# Editing a nanobody against Immunity protein 50

The target is Immunity protein 50 from Eubacteriales, and the sequence used here may be a single domain of it.

Target sequence: MFEGIDNAVVIKNIFGDKNVFEKAELINVNWQMIDSRIELSILVHDEPTKVPKKWGVFESVYVRLEFYGLNYLRIDVKEDKPRIEKFTMQSNSDKYCCKISMSDEQEIQCTFEVARIQNIKPFVDKQ

Starting nanobody: QVQLVESGGGLVQAGGSLRLSCAASGRTDTIVSMGWFRQAQGKEREFVATIFLSGGTTYYTNSVKGRFTISRDDATNTVYLQMNSLKPEDTAIYYCAAAEYLGIDDYNEPENYDYWGQGTQVTVSS

Computed backbone of the complex, before any changes:
């Protein structure tokens, strides 16, 4: 399900085998062009099955997913916080492809060498 | 329920080498990272090195880069710390640690590690 994503066991430890990115919110996209890297900040709203004791009270889980060694990137997003409708990863020979379909026909598509769960933490939106 | 057992500490002259081992047992399938912290007398426990088991990415504190190497035996749930060019400043109790919920960015905080060994003493004489 998350094959091809380094450190994805941390997601499984917290959520089990759920596809947690579907119905999650994409809240930041950061393209680091000199590093051939893109960062996606995602709020997961699925209910966790197990969490670290130190997390306390929280509303959702912040996940930063990073892609390295980009060969291709397409971003078609609007200025809203799009909700992820489908998250797919495919592998062909030496390359991975990710396609993220979001509300209102928004999408992100990339090919890359490595994907990684770089950060995971509790999130509370106090606005 | 993970147990960590360190070995390989001892007394060594400056410039020498030691290899520390940490064997993990129990329910180890949830471990995402294993690493080493150290505590010198009168000081707080400090990060030394860690390895993320998926992908094998490693991180080191600056004072040990180029001298220490962390590695893992895929078959035995054992992590090693090869310590070369040892200095008196490396004298400390070395603790193995393992984490179940660690993101890559949070590797150097002891509060983010869930399991700890009993420690092994490393003493480097002048």
């Amino acid at each position: 399900m998350f094959e091809g994503i380094d450190n994805a066991v941390v997601i499984k430890n917290i959520f089990g085998d759920k596809n947690v990115f579907e119905k999650a919110e994409l809240i930041n996209v950061n393209w680091q062009m000199i590093d051939s890297r893109i960062e996606l900040s995602i709020l997961v709203h699925d209910e966790p099955t197990k969490v670290p004791k130190k997390w306390g009270v929280f509303e959702s889980v912040y996940v930063r997913l990073e892609f390295y060694g980009l060969n291709y990137l397409r971003i078609d997003v609007k200025e809203d916080k799009p909700r992820i409708e489908k998250f797919t990863m495919q592998s062909n020979s030496d390359k991975y492809c990710c396609k993220i379909s979001m509300s209102d026909e928004q999408e992100i598509q990339c090919t890359f060498e490595v994907a990684r769960i770089q950060n995971i933490k509790p999130f509370v939106d106090k606005q | 329920q993970v147990q960590l057992v360190e070995s390989g500490g001892g007394l060594v002259q400056a410039g020498g080498s030691l290899r520390l081992s940490c064997a993990a047992s129990g329910r180890t399938d949830t471990i995402v990272s294993m690493g080493w912290f150290r505590q010198a007398q009168g000081k707080e426990r400090e990060f030394v090195a860690t390895i993320f088991l998926s992908g094998g990415t490693t991180y080191y504190t600056n004072s040990v880069k180029g001298r220490f190497t962390i590695s893992r035996d895929d078959a035995t749930n054992t992590v090693y710390l090869q310590m070369n060019s040892l200095k008196p400043e490396d004298t400390a109790i070395y603790y193995c640690a393992a984490a179940e919920y660690l993101g890559i960015d949070d590797y150097n905080e002891p509060e983010n590690y869930d399991y700890w060994g009993q420690g092994t003493q490393v003493t480097v004489s002048s």

Residues are numbered sequentially along each chain, without an antibody numbering scheme. The target's site includes helical residues (Val9, Val10, Asn13, Ile14, Lys54), strand residues (Arg64 and Arg116 through Ile120) and loops (Asp6, Asn7 and Lys50 through Pro52).

All structures here are computed, so every effect on binding is a prediction rather than a measurement. Each mutant is built from the working design, the best so far, and compared with it.

## 1. How does D29L/V32I/I104Q fare?

In the nanobody's CDR1, Asp29 grazes the target's Val9, and Val32 packs against Val9 and Val10. In CDR3, Ile104 lies against target Asn7, Arg116 and Gln118, pairing backbones with Gln118.

The mutant underperforms badly in silico and has no reliable docked position. Two packing residues change at once, and no single edit can be blamed.

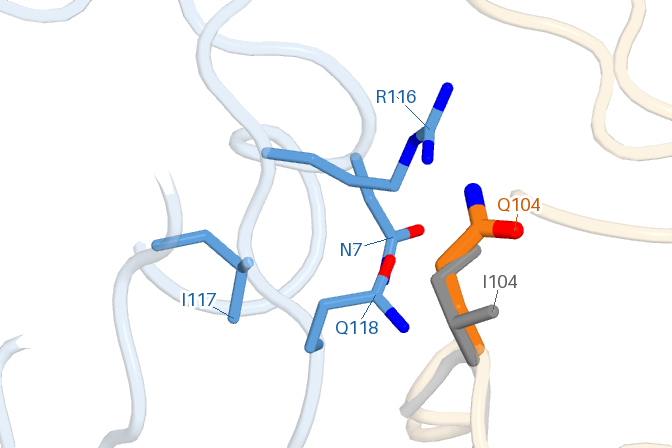
I104Q is shown near target Asn7, Arg116 and Gln118, with the old side chain gray, the new one orange and target residues blue. The close-ups each come from a single predicted structure, whose polar contacts are dashed; the description keeps to bonds found in a majority of the models.

## 2. What does Y59D/L102H/G103K do?

The nanobody's Tyr59, in CDR2, has no lasting target contact. In CDR3, Leu102 hydrogen-bonds through its backbone to target Asn7, while Gly103 brushes Asn7 and Gln118 through Ile120.

Predicted affinity falls steeply, and the binding mode becomes uncertain. Lysine may suit a spot near target Lys121 poorly, but its effect cannot be separated from the others.

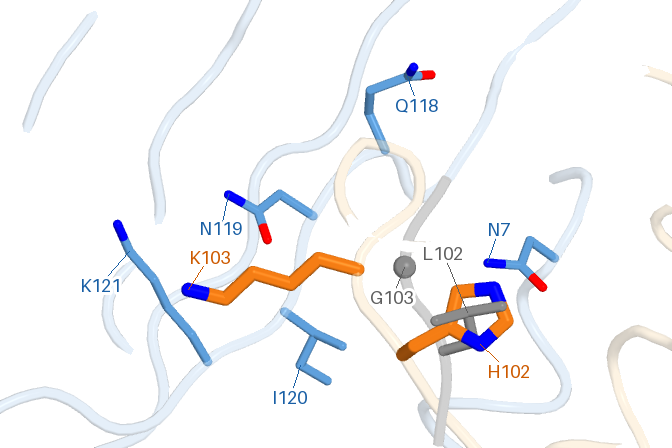
L102H/G103K is laid onto the working design's pose near target Asn7 and Gln118 through Lys121.

## 3. What happens with Y101W?

Tyr101, in the nanobody's CDR3, rests against target Asn13, Ile14, Val51 and Pro52.

Tryptophan is expected to reduce affinity sharply, and no trustworthy pose emerges. Its larger double ring may not fit the space between helix and loop that tyrosine occupies.

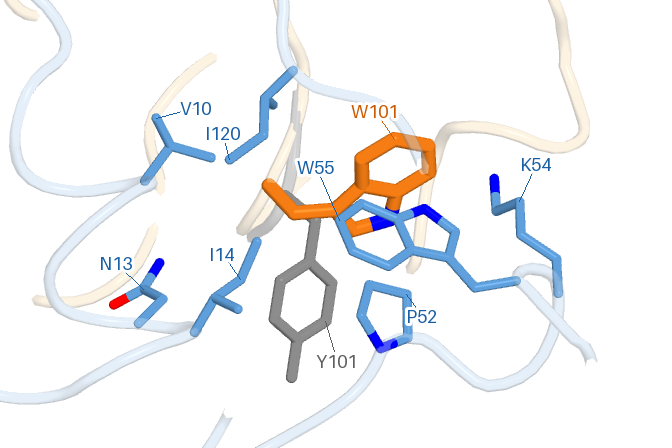
Y101W is shown among target Asn13, Ile14, Pro52 and Trp55.

## 4. How does E100Y compare?

The nanobody's Glu100, in CDR3, uses its backbone to hydrogen-bond with target Asn13.

This mutant scores below the working design, with its placement unresolved. A backbone bond needs no particular side chain, so the bulky ring may be disturbing the loop instead.

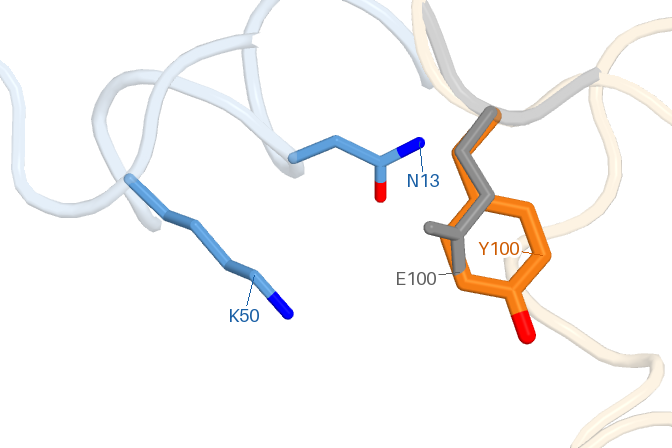
E100Y is shown beside target Asn13 and Lys50.

## 5. What comes of G103R/D105I/E111D?

All three edits lie in CDR3. Gly103 skims the target's strand, and Glu111 just reaches target Lys54. Asp105 forms a salt bridge with target Arg64 and holds Gln118 through packing, backbone pairing and a further hydrogen bond.

The mutant scores far below the working design and cannot be placed with confidence. Isoleucine cannot form the salt bridge, a plausible cost, though the other edits may contribute.

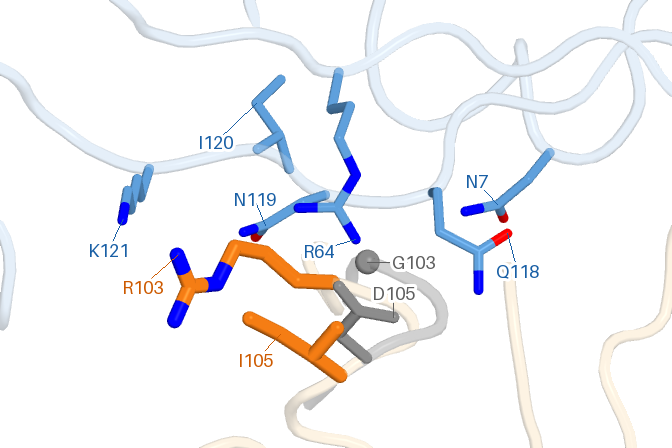
G103R/D105I is laid onto the working design's pose near target Arg64, Gln118 and Asn119.

## 6. Where does V32Y/T57Y/L102V land?

The nanobody's Val32 sits against target Val9 and Val10, Thr57 in CDR2 grazes Arg116, and Leu102 makes its backbone bond to Asn7.

Predicted affinity drops a long way, with no dependable pose. Tyrosine could crowd the helix where valine fits, but that edit is not tested alone.

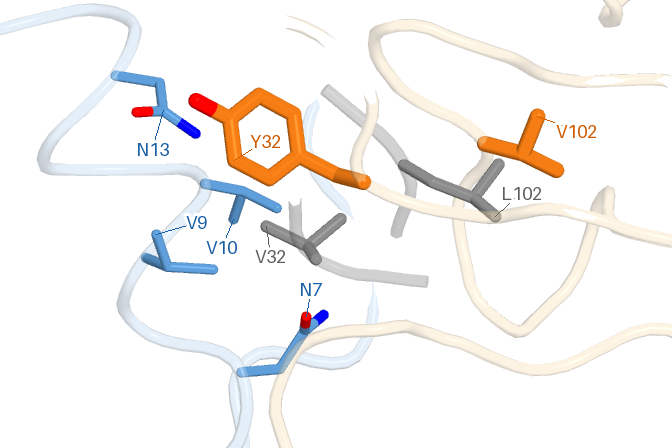
V32Y/L102V is shown near target Asn7, Val9, Val10 and Asn13.

## 7. What does Y101S change?

This edit puts a small polar side chain where the nanobody's Tyr101 spans target Asn13, Ile14, Val51 and Pro52.

The mutant underperforms in silico. Ser101 retains only the Pro52 contact. Nanobody Glu100 gains a salt bridge to target Lys50 and Asn112 packs against Lys54, evidently without making up the loss. Together with tryptophan, serine suggests that this patch favors a side chain of tyrosine's size.

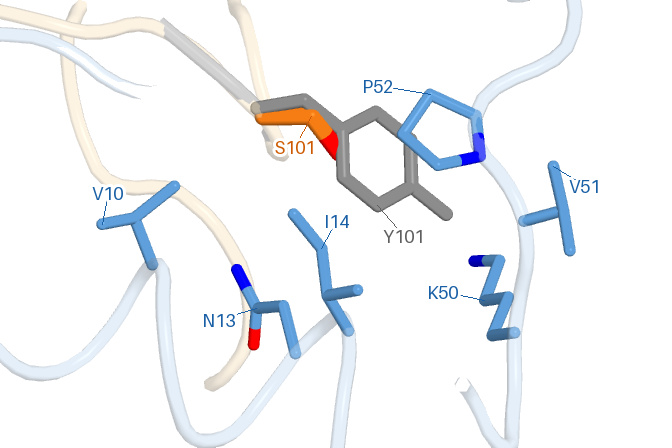
Y101S is shown among target Asn13, Ile14, Val51 and Pro52.

## 8. How does T30L fare?

Thr30, in the nanobody's CDR1, packs against target Asn13 and hydrogen-bonds to it through the backbone.

Predicted affinity falls. Leu30 keeps the bond but loses the packing, while nanobody Glu100 picks up a salt bridge to target Lys50. Compact, polar threonine probably matches the asparagine better than leucine does.

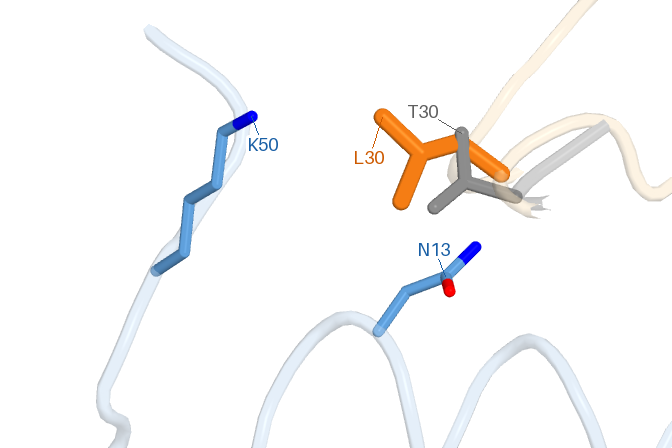
T30L is shown near target Asn13 and Lys50.

## 9. What happens with D105H?

The nanobody's Asp105 pairs its negative charge with target Arg64 and also grips Gln118.

Histidine is expected to reduce affinity greatly, and the model offers no firm pose. This single edit shows that the position matters, probably because a bulkier, mostly neutral ring cannot replace a carboxylate beside arginine.

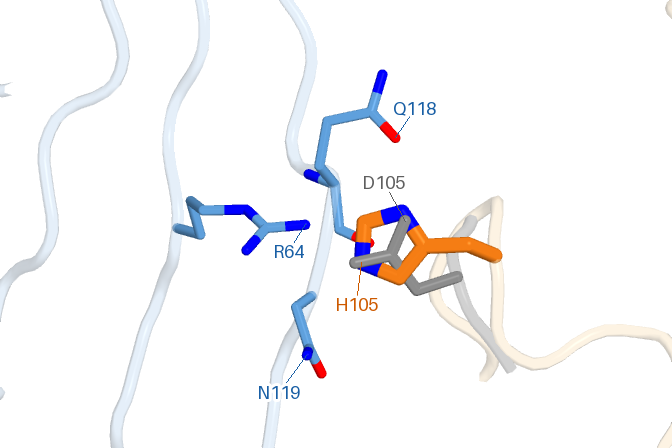
D105H is shown near target Arg64, Gln118 and Asn119.

## 10. How does G103M compare?

Lacking a side chain, the nanobody's Gly103 only brushes target Asn7 and Gln118 through Ile120.

Predicted affinity is about unchanged. Met103 packs against target Asn119 and Ile120, and nanobody Ser54 against Asp6. However, target Asn7 loses its packing with Phe52 and Ile104 and its bond to Leu102, so gains and losses appear to cancel.

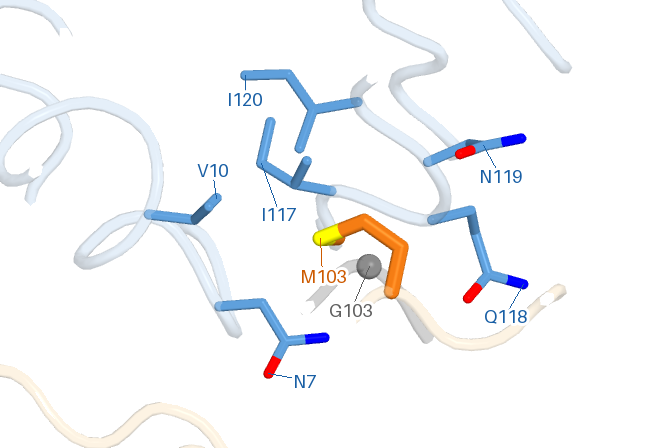
G103M is shown near target Asn7, Asn119 and Ile120.

## 11. What does F52Y do?

Phe52, in the nanobody's CDR2, lies against target Asn7, and the edit adds a hydroxyl to its ring.

The mutant underperforms severely in silico, with no settled pose. G103M loses the Phe52 contact at no net cost, so that contact hardly explains the result. Perhaps the hydroxyl has no room or no bonding partner.

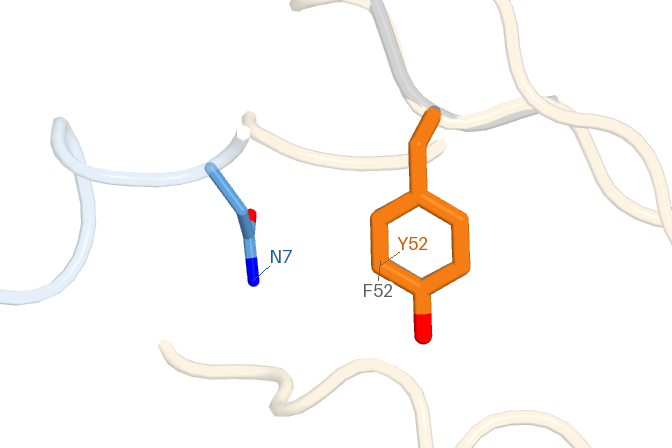
F52Y is shown beside target Asn7.

## 12. What comes of Y59Q?

The nanobody's Tyr59 makes no persistent contact with the target.

The mutant scores level with the working design. Gln59 also stays clear of the target, which probably explains the tolerance. Nanobody Asp105 now lies near the like-charged target Glu66, without evident penalty.

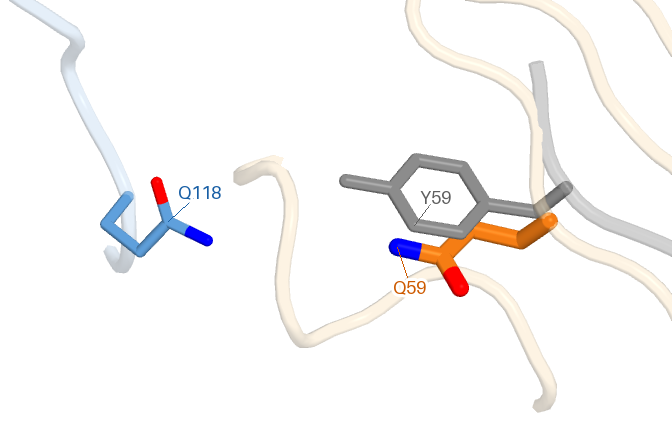
Y59Q is shown with target Gln118.

## 13. Where does I104Y land?

The nanobody's Ile104 packs against target Asn7, Arg116 and Gln118 and pairs backbones with Gln118.

Predicted affinity rises, and this mutant becomes the working design. Tyr104 keeps all those contacts. Meanwhile nanobody Phe52 leaves target Asn7, and Asp105 loses its backbone bond and packing with Gln118. The contacts do not explain the gain, though shedding isoleucine's branch next to the backbone might ease the loop's fit.

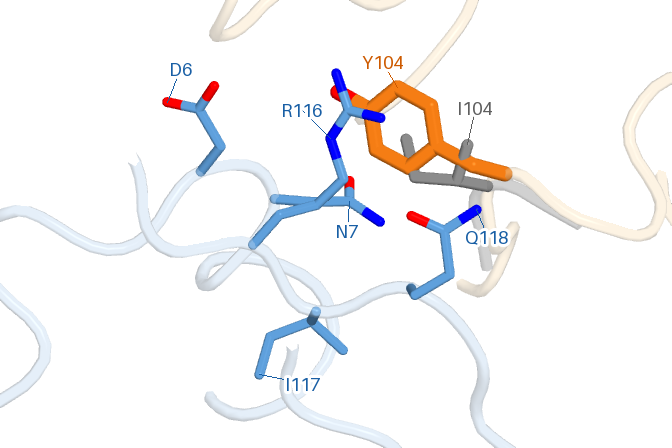
I104Y is shown among target Asp6, Asn7, Arg116 and Gln118.

## 14. How does D29F/Y101E/E111P fare?

The nanobody's Asp29 and Glu111 only graze target Val9 and Lys54, respectively, while Tyr101 covers Asn13, Ile14, Val51 and Pro52.

Predicted affinity plunges, and the pose is left in doubt. A charge on this largely nonpolar patch is a likely culprit, given the earlier edits at 101, but proline could also distort CDR3.

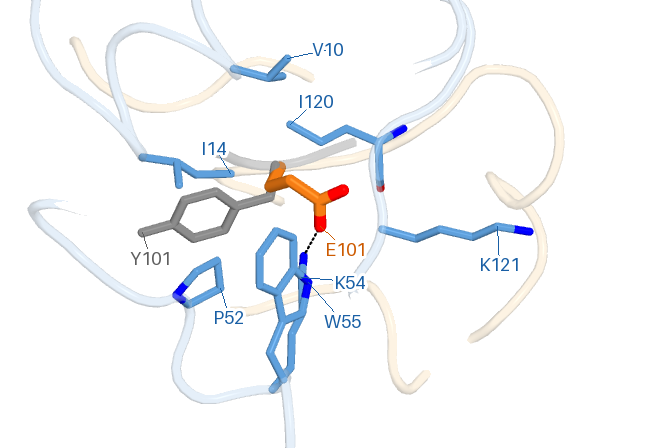
Y101E is shown near target Ile14, Pro52 and Lys54.

## 15. What does Y104G change?

This edit removes the nanobody side chain lying against target Asn7, Arg116 and Gln118.

The mutant performs about equally in silico, and Tyr104 stays. Gly104 loses the packing but preserves the backbone pairing with Gln118. Nanobody Phe52 returns to target Asn7, Thr57 packs against and hydrogen-bonds to Arg116, and Asp105 drops a hydrogen bond to Gln118. The backbone pairing may therefore matter more than bulk, with neighbors compensating for the missing ring.

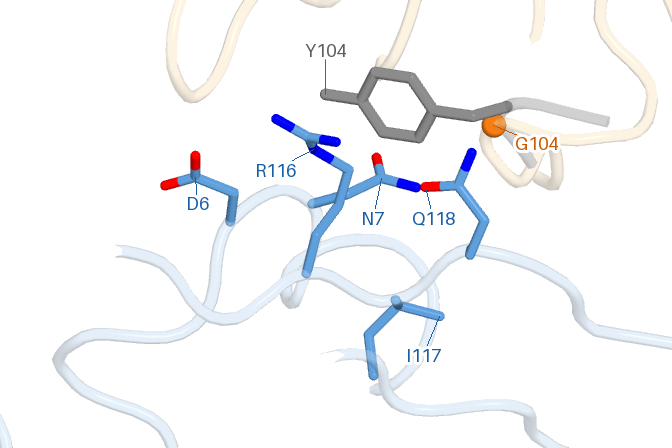
Y104G is shown among target Asn7, Arg116 and Gln118.

## 16. What happens with G55S?

Gly55, in the nanobody's CDR2, makes glancing contact with target Asp6.

Serine is expected to enhance affinity, and the edit joins the working design. Ser55 only brushes target Asp6 and Arg116, so the contacts offer little explanation. Serine may steady the loop, being less flexible than glycine.

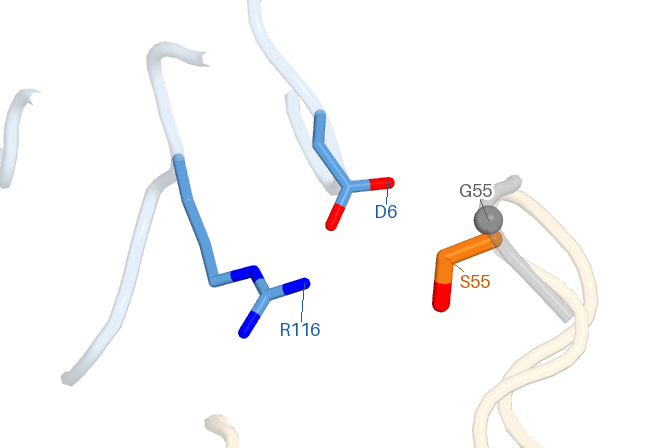
G55S is shown near target Asp6 and Arg116.

## 17. How does L53W/E100V/L102S compare?

The nanobody's Leu53, in CDR2, has no stable target contact. Glu100 and Leu102 bond through their backbones to target Asn13 and Asn7, respectively.

The mutant outperforms the working design in silico, and all three edits carry forward. Both backbone bonds survive, and Trp53 makes no steady contact either. Nanobody Tyr104 gains packing with target Asp6, and Asp105 recovers its backbone bond and packing with Gln118. Val32 loses target Val9, and Ser54 loses its bond to Asn7. Smaller side chains may let CDR3 settle against the strand, but no edit can be credited alone.

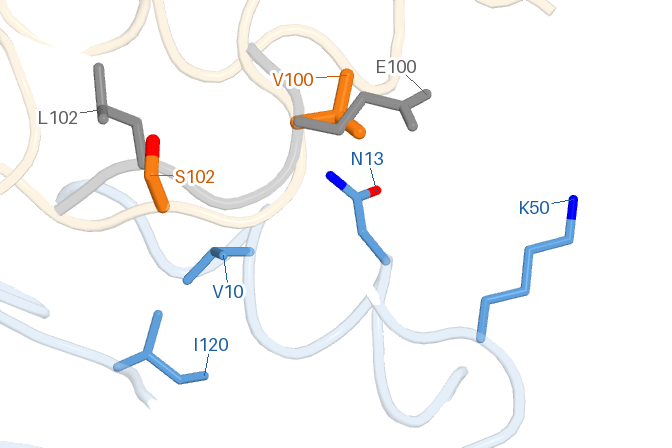
E100V/L102S is shown near target Val10, Asn13, Lys50 and Ile120.

## 18. What does D29T/G103Y/D106E do?

The nanobody's Asp29 grazes target Val9. In CDR3, Gly103 skims Asn7 and Ile117 through Ile120, and Asp106 just reaches Asn119 and Ile120.

Predicted affinity falls sharply. Thr29 still grazes Val9, while Glu106 has no lasting contact. Tyr103 packs against target Asn119 and Ile120 and bonds to the Ile120 backbone. Yet nanobody Tyr101 loses target Val51, Ser102 its bond to Asn7, and Tyr104 its packing with Asp6. As with methionine, bulk at 103 may displace its neighbors, although the other edits could share the blame.

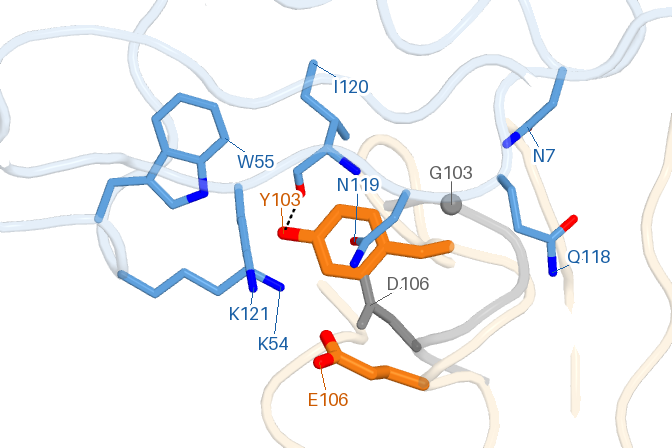
G103Y/D106E is shown near target Asn7, Asn119, Ile120 and Lys121.

## What this target asks of a binder

The best design is mutant 17, carrying L53W/G55S/E100V/L102S/I104Y. Its predicted affinity is far above that of the starting nanobody, and its interface is modeled with confidence.

Final nanobody: QVQLVESGGGLVQAGGSLRLSCAASGRTDTIVSMGWFRQAQGKEREFVATIFWSSGTTYYTNSVKGRFTISRDDATNTVYLQMNSLKPEDTAIYYCAAAVYSGYDDYNEPENYDYWGQGTQVTVSS

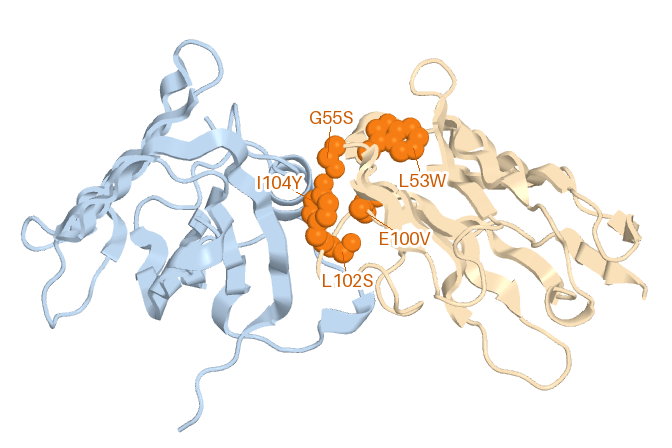
The whole final complex shows the target in pale blue, the nanobody in pale orange and the side chains that differ from the start as orange spheres.

The predictions favor an interface carried mainly by CDR3. Nanobody position 101 prefers tyrosine, which spans target Asn13, Ile14 and Lys50 through Pro52. Position 105 prefers aspartate, which pairs with target Arg64 and holds Gln118. Tyr104 contacts target Asp6, Asn7, Arg116 and Gln118, though glycine does about as well and shares its backbone pairing. Positions 100 and 102 supply backbone bonds to target Asn13 and Asn7, and accept valine and serine in combination with Trp53.

Around this core, the models favor threonine at nanobody position 30 against target Asn13, phenylalanine at 52 and serine at 55. Nanobody Val32 packs against target Val10, Ser54 bonds to Asp6, and Glu111 and Asn112 bond to Lys54, although none of these is tested alone.

The predictions argue against enlarging or shrinking Tyr101, giving up the charge at 105, and placing tyrosine at 52 or 100 or leucine at 30. Bulk at 103 brings no predicted benefit, and its new contacts come with losses at target Asn7.